Substitutions in a minibinder against a shikimate dehydrogenase domain

The target was a protein from a Dehalococcoidia bacterium containing the N-terminal, substrate-binding domain of shikimate dehydrogenase. Its site was a largely helical surface with a hydrophobic patch beside a polar region. All structures and outcomes described here were predicted by computation, and none was measured.

Target sequence: MNSNIGVMGHPIGHTKSPVFQQAGLDALNIEETFEAWDVTPEALADKVATFRSDGFLAACVTLPHKQEVIPMVDELSDAAQQIGAVNWIFNKKANLSGITPMELVLYGFKRKSWV

Starting binder, 74 residues: SFMEKYEEILRLLEEYPEEIREEMERIGFSKEDVEEFFDIMKGDPADLPLSEEELQDLIEIIKKLIRLARRRRQ

The predicted pose of the binder on its target:
């Protein structure tokens, strides 16, 4: 199954993120299925590389990958650089940007930019 | 729960407003963005684009900012 939006972590089996995020996608009438991906540390770089594919939108990052993904993205927000952790990765024409929940509060309010 | 984590954020914003503002500016947010952040968080929590897990992440970030600000003032 090849989803364009999801959450990755290890282990991932009990995340409630797909239920929450799917409700948001449905409310915005976005025809995507939010998935959970169990990604080991060894598989992380390969998984992140797939995020540059055409049509991929975004990935939420949970434990233990919030720090290890930093060298794998192309840009970090100033906040993500200073805090030293990434909560979300967005794909903009194969350019991966890492951000924090602070940017989600300020800019997720206007999520139409990535739809 | 989501509401417990949201209320924790509100308590931190109320107790350490200047520490949070100062550190957000230091890490690159404009004064306008900082005030908008406070306004959004104090608004209707149903409008927040955050999961419960993302609220927990935000709590940890805010606490880190407060600790950094307090160390700077010692």

The hydrophobic patch included target Ile83, Met102, Val105 and Leu106, while target Ser17, Thr62, Lys66 and Asn87 lay in the polar region. Each mutant was built from, and compared with, the best design so far.

The first mutant, p.Glu53Leu, was predicted to be harmless, with no real gain, and was not kept. In the binder's fourth helix, Glu53 had hydrogen-bonded to target Thr62, whereas leucine only brushed Thr15 and Thr62. That bond was apparently dispensable in the starting design.

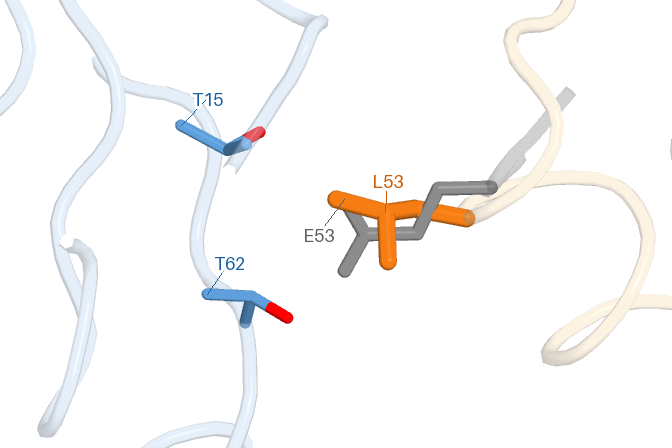
Binder p.Glu53Leu near target Thr15 and Thr62, with the old side chain gray, the new one orange and target residues blue. These views use one predicted model apiece and draw its polar contacts as dashes; some don't hold up in repeat predictions, and the text doesn't count them.

The pair p.Ser51Asp + p.Glu54Asp was predicted to boost binding and was carried forward. Binder loop residue Ser51 had simply rested against target Phe20; aspartate kept that contact and added hydrogen bonds to target Ser17 and Gln21. Binder Asp54, in the fourth helix, preserved the bond to target Trp88. A carboxylate plausibly suited these hydrogen-bond donors, although neither substitution was tested alone.

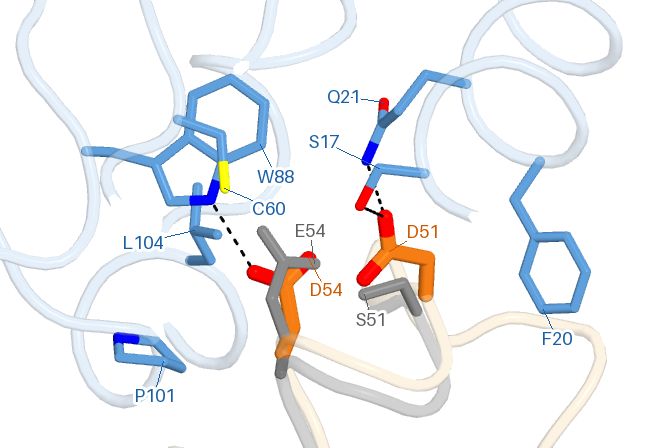
Binder p.Ser51Asp + p.Glu54Asp with target Ser17, Phe20, Gln21 and Trp88.

With p.Asp33Glu + p.Ile61Asp, predicted affinity was lower. In the binder's third helix, Glu33 retained the contact with target Leu106 and the hydrogen bond to Tyr107. In the fourth, Ile61 had touched target Ile83 and Met102, but aspartate reached only Ile83. Placing a charge against hydrophobic residues was the likelier cost.

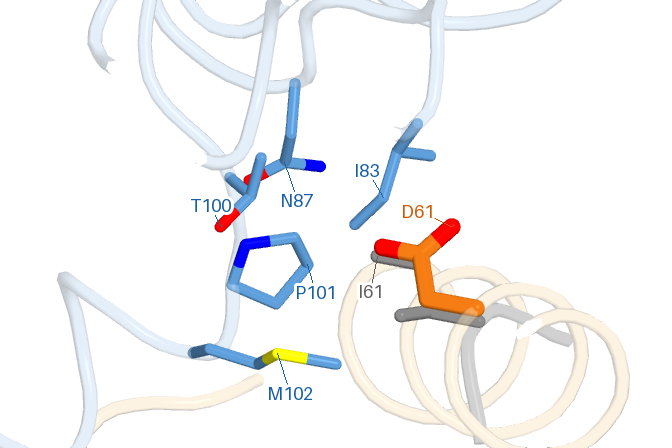
Binder p.Ile61Asp near target Ile83 and Met102.

The calculation strongly disfavored p.Phe29Arg + p.Leu50Lys and found no reliable binding arrangement. Both binder loop residues had covered nonpolar target surface, Phe29 at Ala79, Met102 and Leu106, and Leu50 at Leu104 and Val105. Charged side chains probably suited this surface poorly.

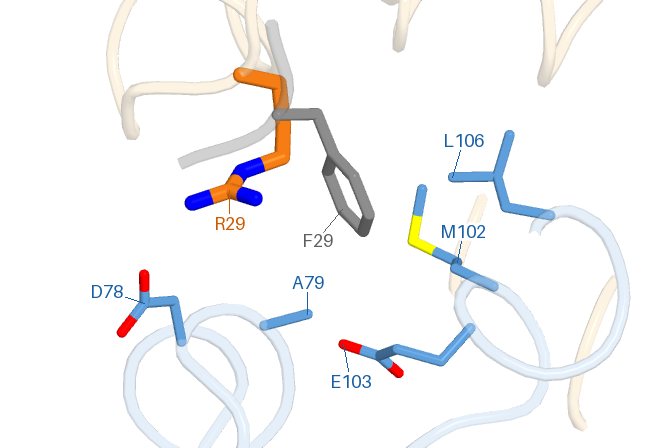
Binder p.Phe29Arg, overlaid on the earlier pose, near target Ala79, Met102 and Leu106.

The mutant p.Pro49His + p.Glu52Trp + p.Glu53Ser was predicted to diminish binding greatly, and its placement was uncertain. Binder loop residue Pro49 had contacted target Leu104, and Glu52 had grazed target Lys16 and Phe20. Binder Glu53 by now hydrogen-bonded to target Thr15, Ser17 and Thr62. Added bulk or lost polar contacts could have been responsible, but the effects could not be separated.

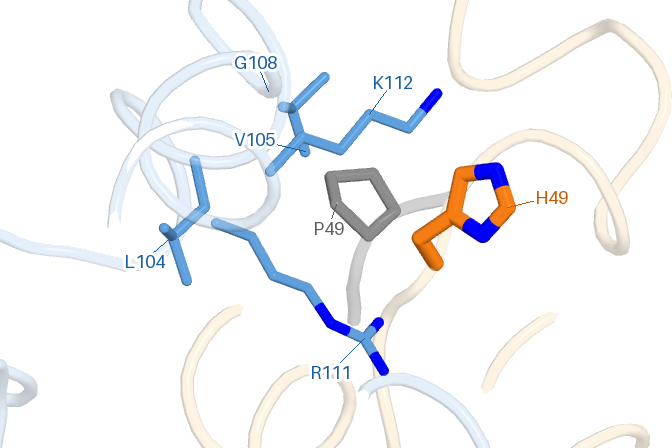
Binder p.Pro49His, overlaid on the earlier pose, near target Leu104 and Gly108.

The modelled interaction got weaker with p.Phe37Val + p.Asp51Phe. In the binder's third helix, valine still met target Val105 and Leu106, though with a smaller side chain. Binder Phe51 lay against target Gln21, Trp88 and Phe109, giving up the hydrogen bonds to Ser17 and Gln21. The new aromatic contacts apparently did not offset the losses.

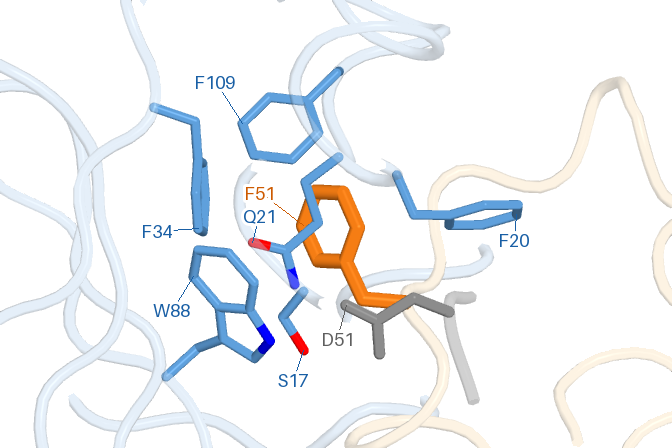
Binder p.Asp51Phe among target Ser17, Gln21, Trp88 and Phe109.

Next, p.Pro49Ile + p.Asp51Glu was predicted to be harmful. Binder residue 49 exchanged target Leu104 for Phe109, while Glu51 bonded to target Ser17 but no longer to Gln21. The longer acid may have fitted less well, although the isoleucine could also have contributed.

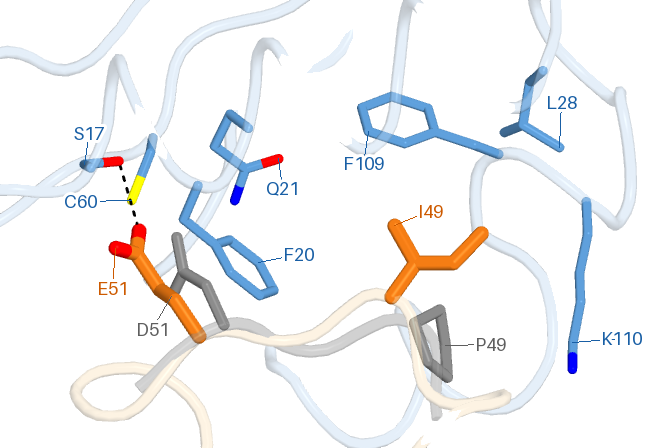
Binder p.Pro49Ile + p.Asp51Glu near target Ser17, Gln21 and Phe109.

Predicted affinity was far lower for p.Ile27Tyr, which could not be placed with confidence. In the binder's second helix, Ile27 had nestled against target Ala79, Gln82 and Ile83. Tyrosine was probably too large for that space.

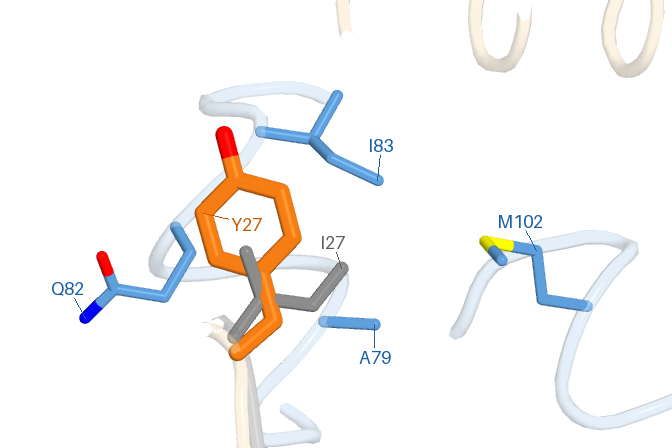
Binder p.Ile27Tyr, overlaid on the earlier pose, against target Ala79, Gln82 and Ile83.

The combination p.Asp54Gln + p.Leu58Tyr was predicted to be very harmful, and no dependable complex emerged. In the binder's fourth helix, Asp54 had hydrogen-bonded to target Trp88 and Leu58 had rested on target Pro101. Crowding by the tyrosine or loss of the acid might have explained the result.

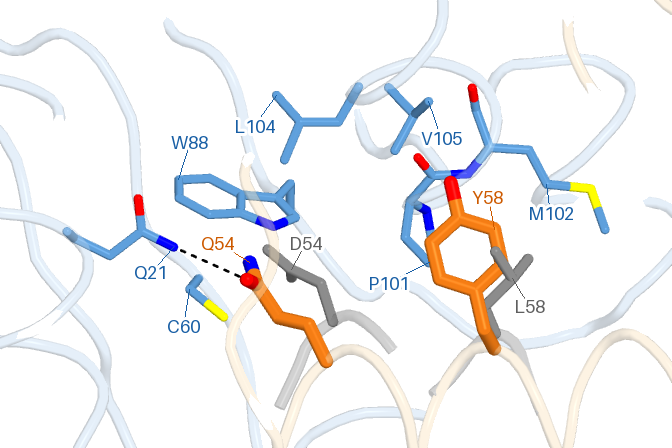
Binder p.Asp54Gln + p.Leu58Tyr near target Trp88, Pro101 and Met102.

For p.Ile40Gly + p.Glu53Gln, the modelled interaction got much weaker. Glycine removed the contact between binder Ile40 and target Val105, and may have destabilized the binder's third helix. Binder Gln53 touched target Thr62 without the former hydrogen bonds to Thr15, Ser17 and Thr62. Leucine had been tolerated at position 53, which cast suspicion on the glycine, but that was in a design where Glu53 was less engaged.

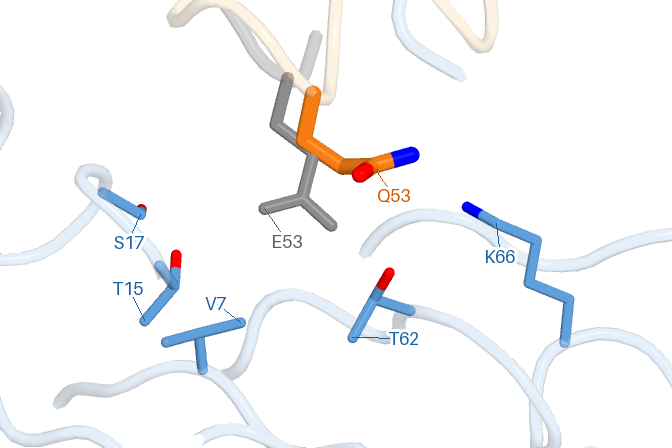
Binder p.Glu53Gln near target Thr15, Ser17 and Thr62.

The calculation favored p.Pro49Gly + p.Ile61Leu + p.Leu68Arg, which became the best design so far. Binder Gly49 left target Leu104 and skimmed Phe20, while Leu61 maintained the contacts with target Ile83 and Met102. Farther along the binder's fourth helix, Leu68 had made no lasting contact, but arginine hydrogen-bonded to the backbone of target Gln82. Binder Ile27 also gained a backbone-to-backbone bond with target Ala79. The complex may have seated more closely, though no single substitution could be credited.

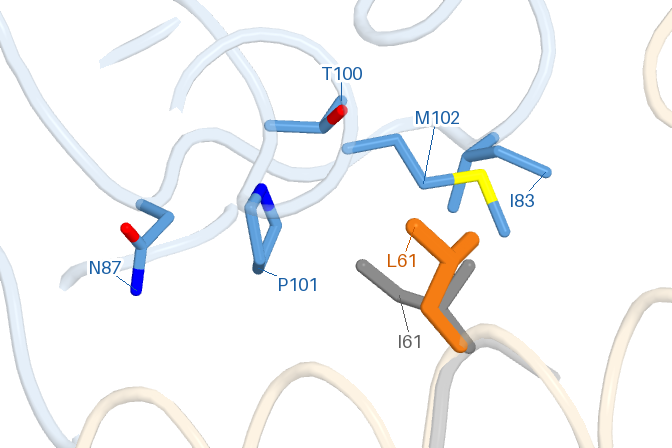
Binder p.Ile61Leu beside target Ile83 and Met102.

The substitution p.Asp51Gly was predicted to diminish binding. Glycine scarcely reached target Phe20 and Gln21 and lost the aspartate's hydrogen bonds to Ser17 and Gln21. Binder Glu53 also lost its bond to target Thr62. As a lone change, this supported a contribution from Asp51 itself.

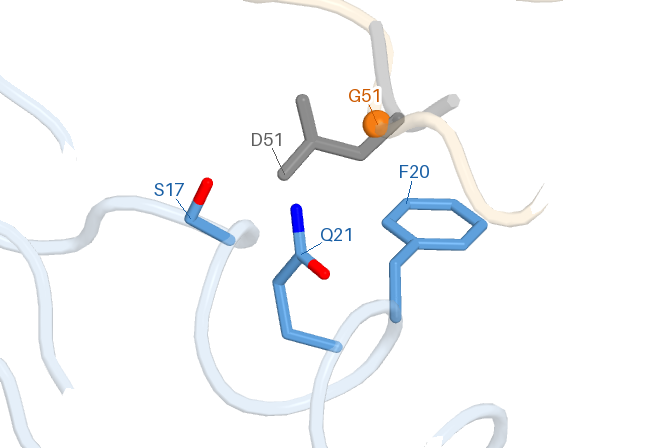
Binder p.Asp51Gly near target Ser17, Phe20 and Gln21.

On the updated design, p.Ile27Tyr was strongly disfavored by the calculation. Tyrosine touched only target Gln82, losing Ile83 and Ala79, including the backbone bond. Distant bonds from binder Asp51 to target Gln21 and binder Asp54 to target Trp88 also vanished, suggesting that the ring displaced the binder.

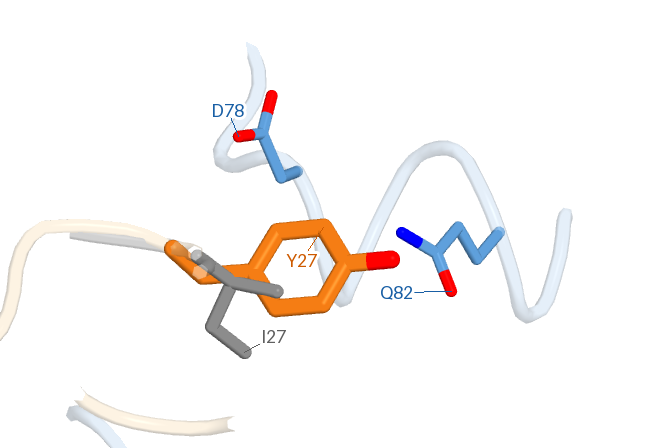
Binder p.Ile27Tyr near target Asp78 and Gln82, with the old binder overlaid on the new pose.

Predicted affinity was lower with p.Phe37Ile, although isoleucine met the same target residues, Met102, Val105 and Leu106. Elsewhere, binder Asp33 lost its bond to target Tyr107, Arg68 its bond to target Gln82, and Leu65 its contact with target Met102. Together with the earlier valine, this suggested that small branched side chains filled the space less well than the ring.

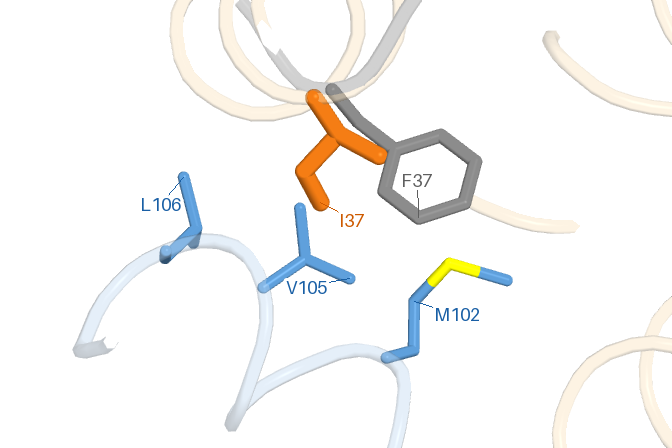
Binder p.Phe37Ile against target Met102, Val105 and Leu106.

The fourth-helix mutant p.Asp57Arg + p.Leu58Phe + p.Ile62Val was predicted to diminish binding sharply and yielded no trustworthy pose. Binder Asp57 had formed a salt bridge with target Lys66 and a hydrogen bond with Asn87, so arginine probably introduced repulsion. Binder Leu58 had lain against target Pro101 and Met102, where a ring might have caused crowding, while Ile62 had only grazed target Met102. Their separate effects remained unknown.

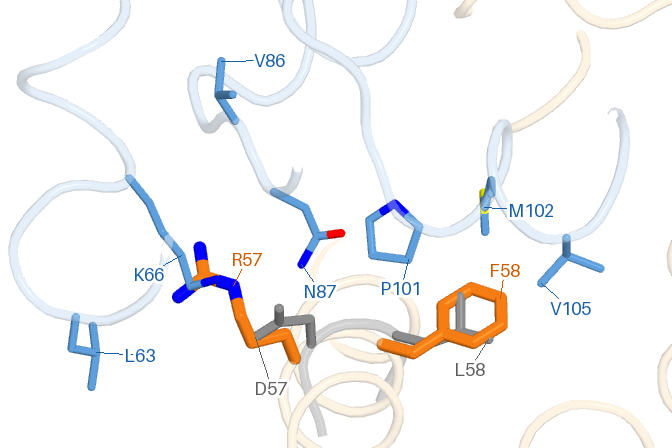
Binder p.Asp57Arg + p.Leu58Phe, overlaid on the earlier pose, near target Lys66, Asn87 and Pro101.

The substitution p.Glu36Arg was predicted to be helpful and was kept. In the binder's third helix, Glu36 had leaned on target Leu106. Arginine retained this contact and added a hydrogen bond to the Leu106 backbone. The gain plausibly arose because arginine could donate a bond to a backbone carbonyl, which glutamate could not.

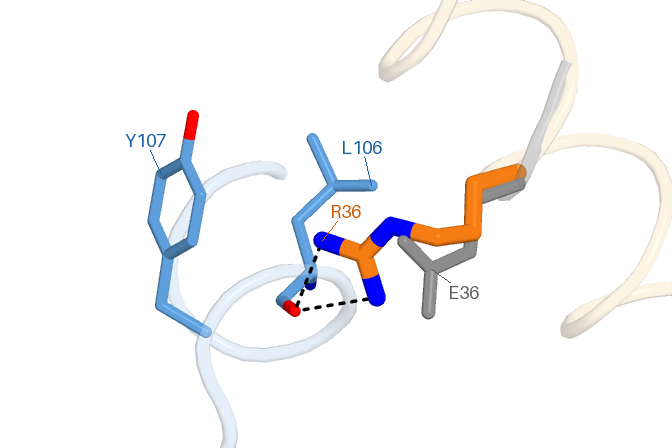
Binder p.Glu36Arg beside target Leu106 and Tyr107.

With p.Arg21Lys + p.Phe29Arg, the modelled interaction got weaker. Binder residue 21, in the second helix, had no persistent target contact in either form. Binder Arg29 formed a salt bridge with target Asp78 and a hydrogen bond with Tyr107, and still touched Met102. However, it abandoned target Ala79, Glu103 and Leu106, and the new polar bonds apparently did not compensate.

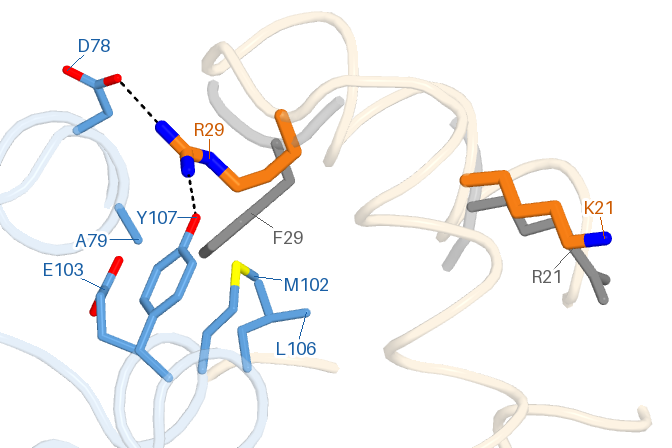
Binder p.Arg21Lys + p.Phe29Arg, with target Asp78, Met102, Leu106 and Tyr107.

Predicted affinity was much lower for p.Asp51Lys + p.Leu65Phe. Binder Lys51 made only glancing contact with target Ser17 and Cys60, losing the bonds to Ser17 and Gln21, and binder Asp54 lost its bond to target Trp88. In the binder's fourth helix, Phe65 still touched target Met102. The charge reversal was a likely cause, although the larger ring could not be excluded.

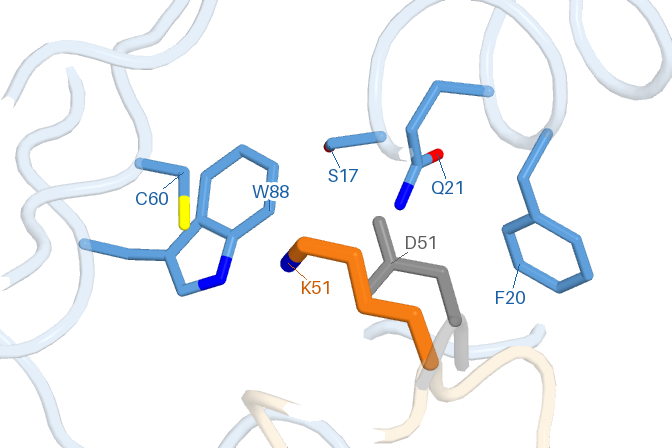
Binder p.Asp51Lys near target Ser17, Gln21 and Cys60.

By itself, p.Phe29Arg was predicted to be very harmful. Arginine again bonded to target Asp78 and Tyr107 at the expense of Ala79, Glu103 and Leu106. Binder Ile27 lost its backbone bond to target Ala79, and binder Glu53 its bonds to target Thr15 and Ser17. This isolated Phe29 as important, probably for covering the hydrophobic patch. The contacts did not clearly explain the milder penalty when p.Arg21Lys was present.

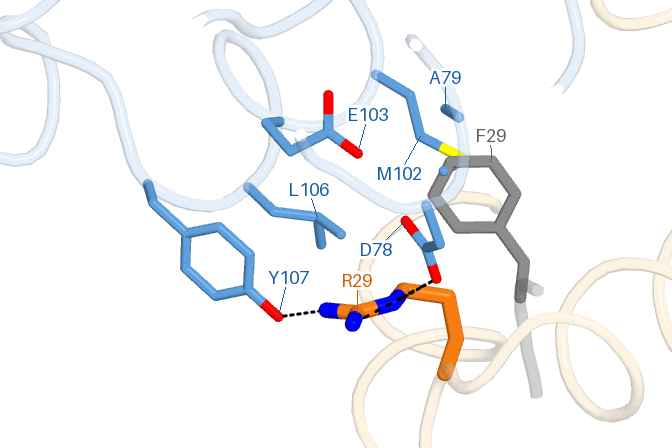
Binder p.Phe29Arg near target Asp78, Ala79, Leu106 and Tyr107.

The best design overall carried p.Glu36Arg + p.Pro49Gly + p.Ser51Asp + p.Glu54Asp + p.Ile61Leu + p.Leu68Arg. Its predicted affinity was far higher than that of the starting binder, and its interface was modelled with confidence, although binder Arg68 no longer made a steady contact.

Final sequence: SFMEKYEEILRLLEEYPEEIREEMERIGFSKEDVERFFDIMKGDPADLGLDEEDLQDLIELIKKLIRRARRRRQ

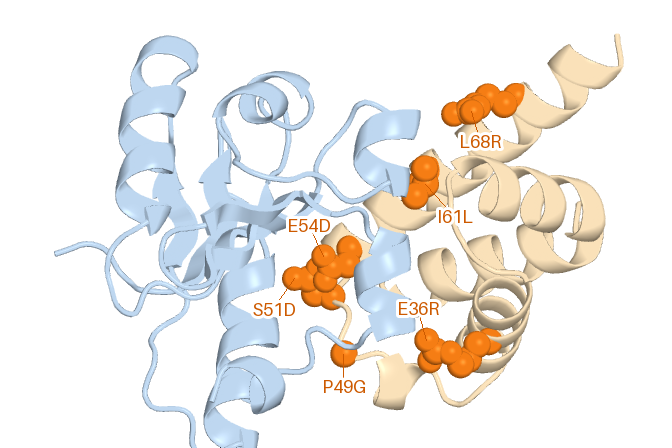
The final complex, with the target pale blue, the binder pale orange and substituted side chains as orange spheres.

Against the target's hydrophobic patch, the predictions favored phenylalanine at binder positions 29 and 37 and compact isoleucine at 27, with aliphatic residues retained at 40, 58, 61 and 65. At the edge of the patch, they favored arginine at binder position 36, reaching the backbone of target Leu106. In the polar region, they favored aspartate at binder position 51, facing target Ser17 and Gln21. Acids at binder positions 53, 54 and 57, facing target Thr62, Trp88 and Lys66 respectively, completed the modelled interface, though their individual importance was less certain.

The predictions disfavored tyrosine at binder position 27, arginine at 29, isoleucine at 37 and glycine at 51. On the weaker evidence of combined substitutions, they also argued against rings at 58, glycine at 40, an acid at 61 and positive charges at 51 or 57. New polar bonds were favored where they left the hydrophobic packing intact.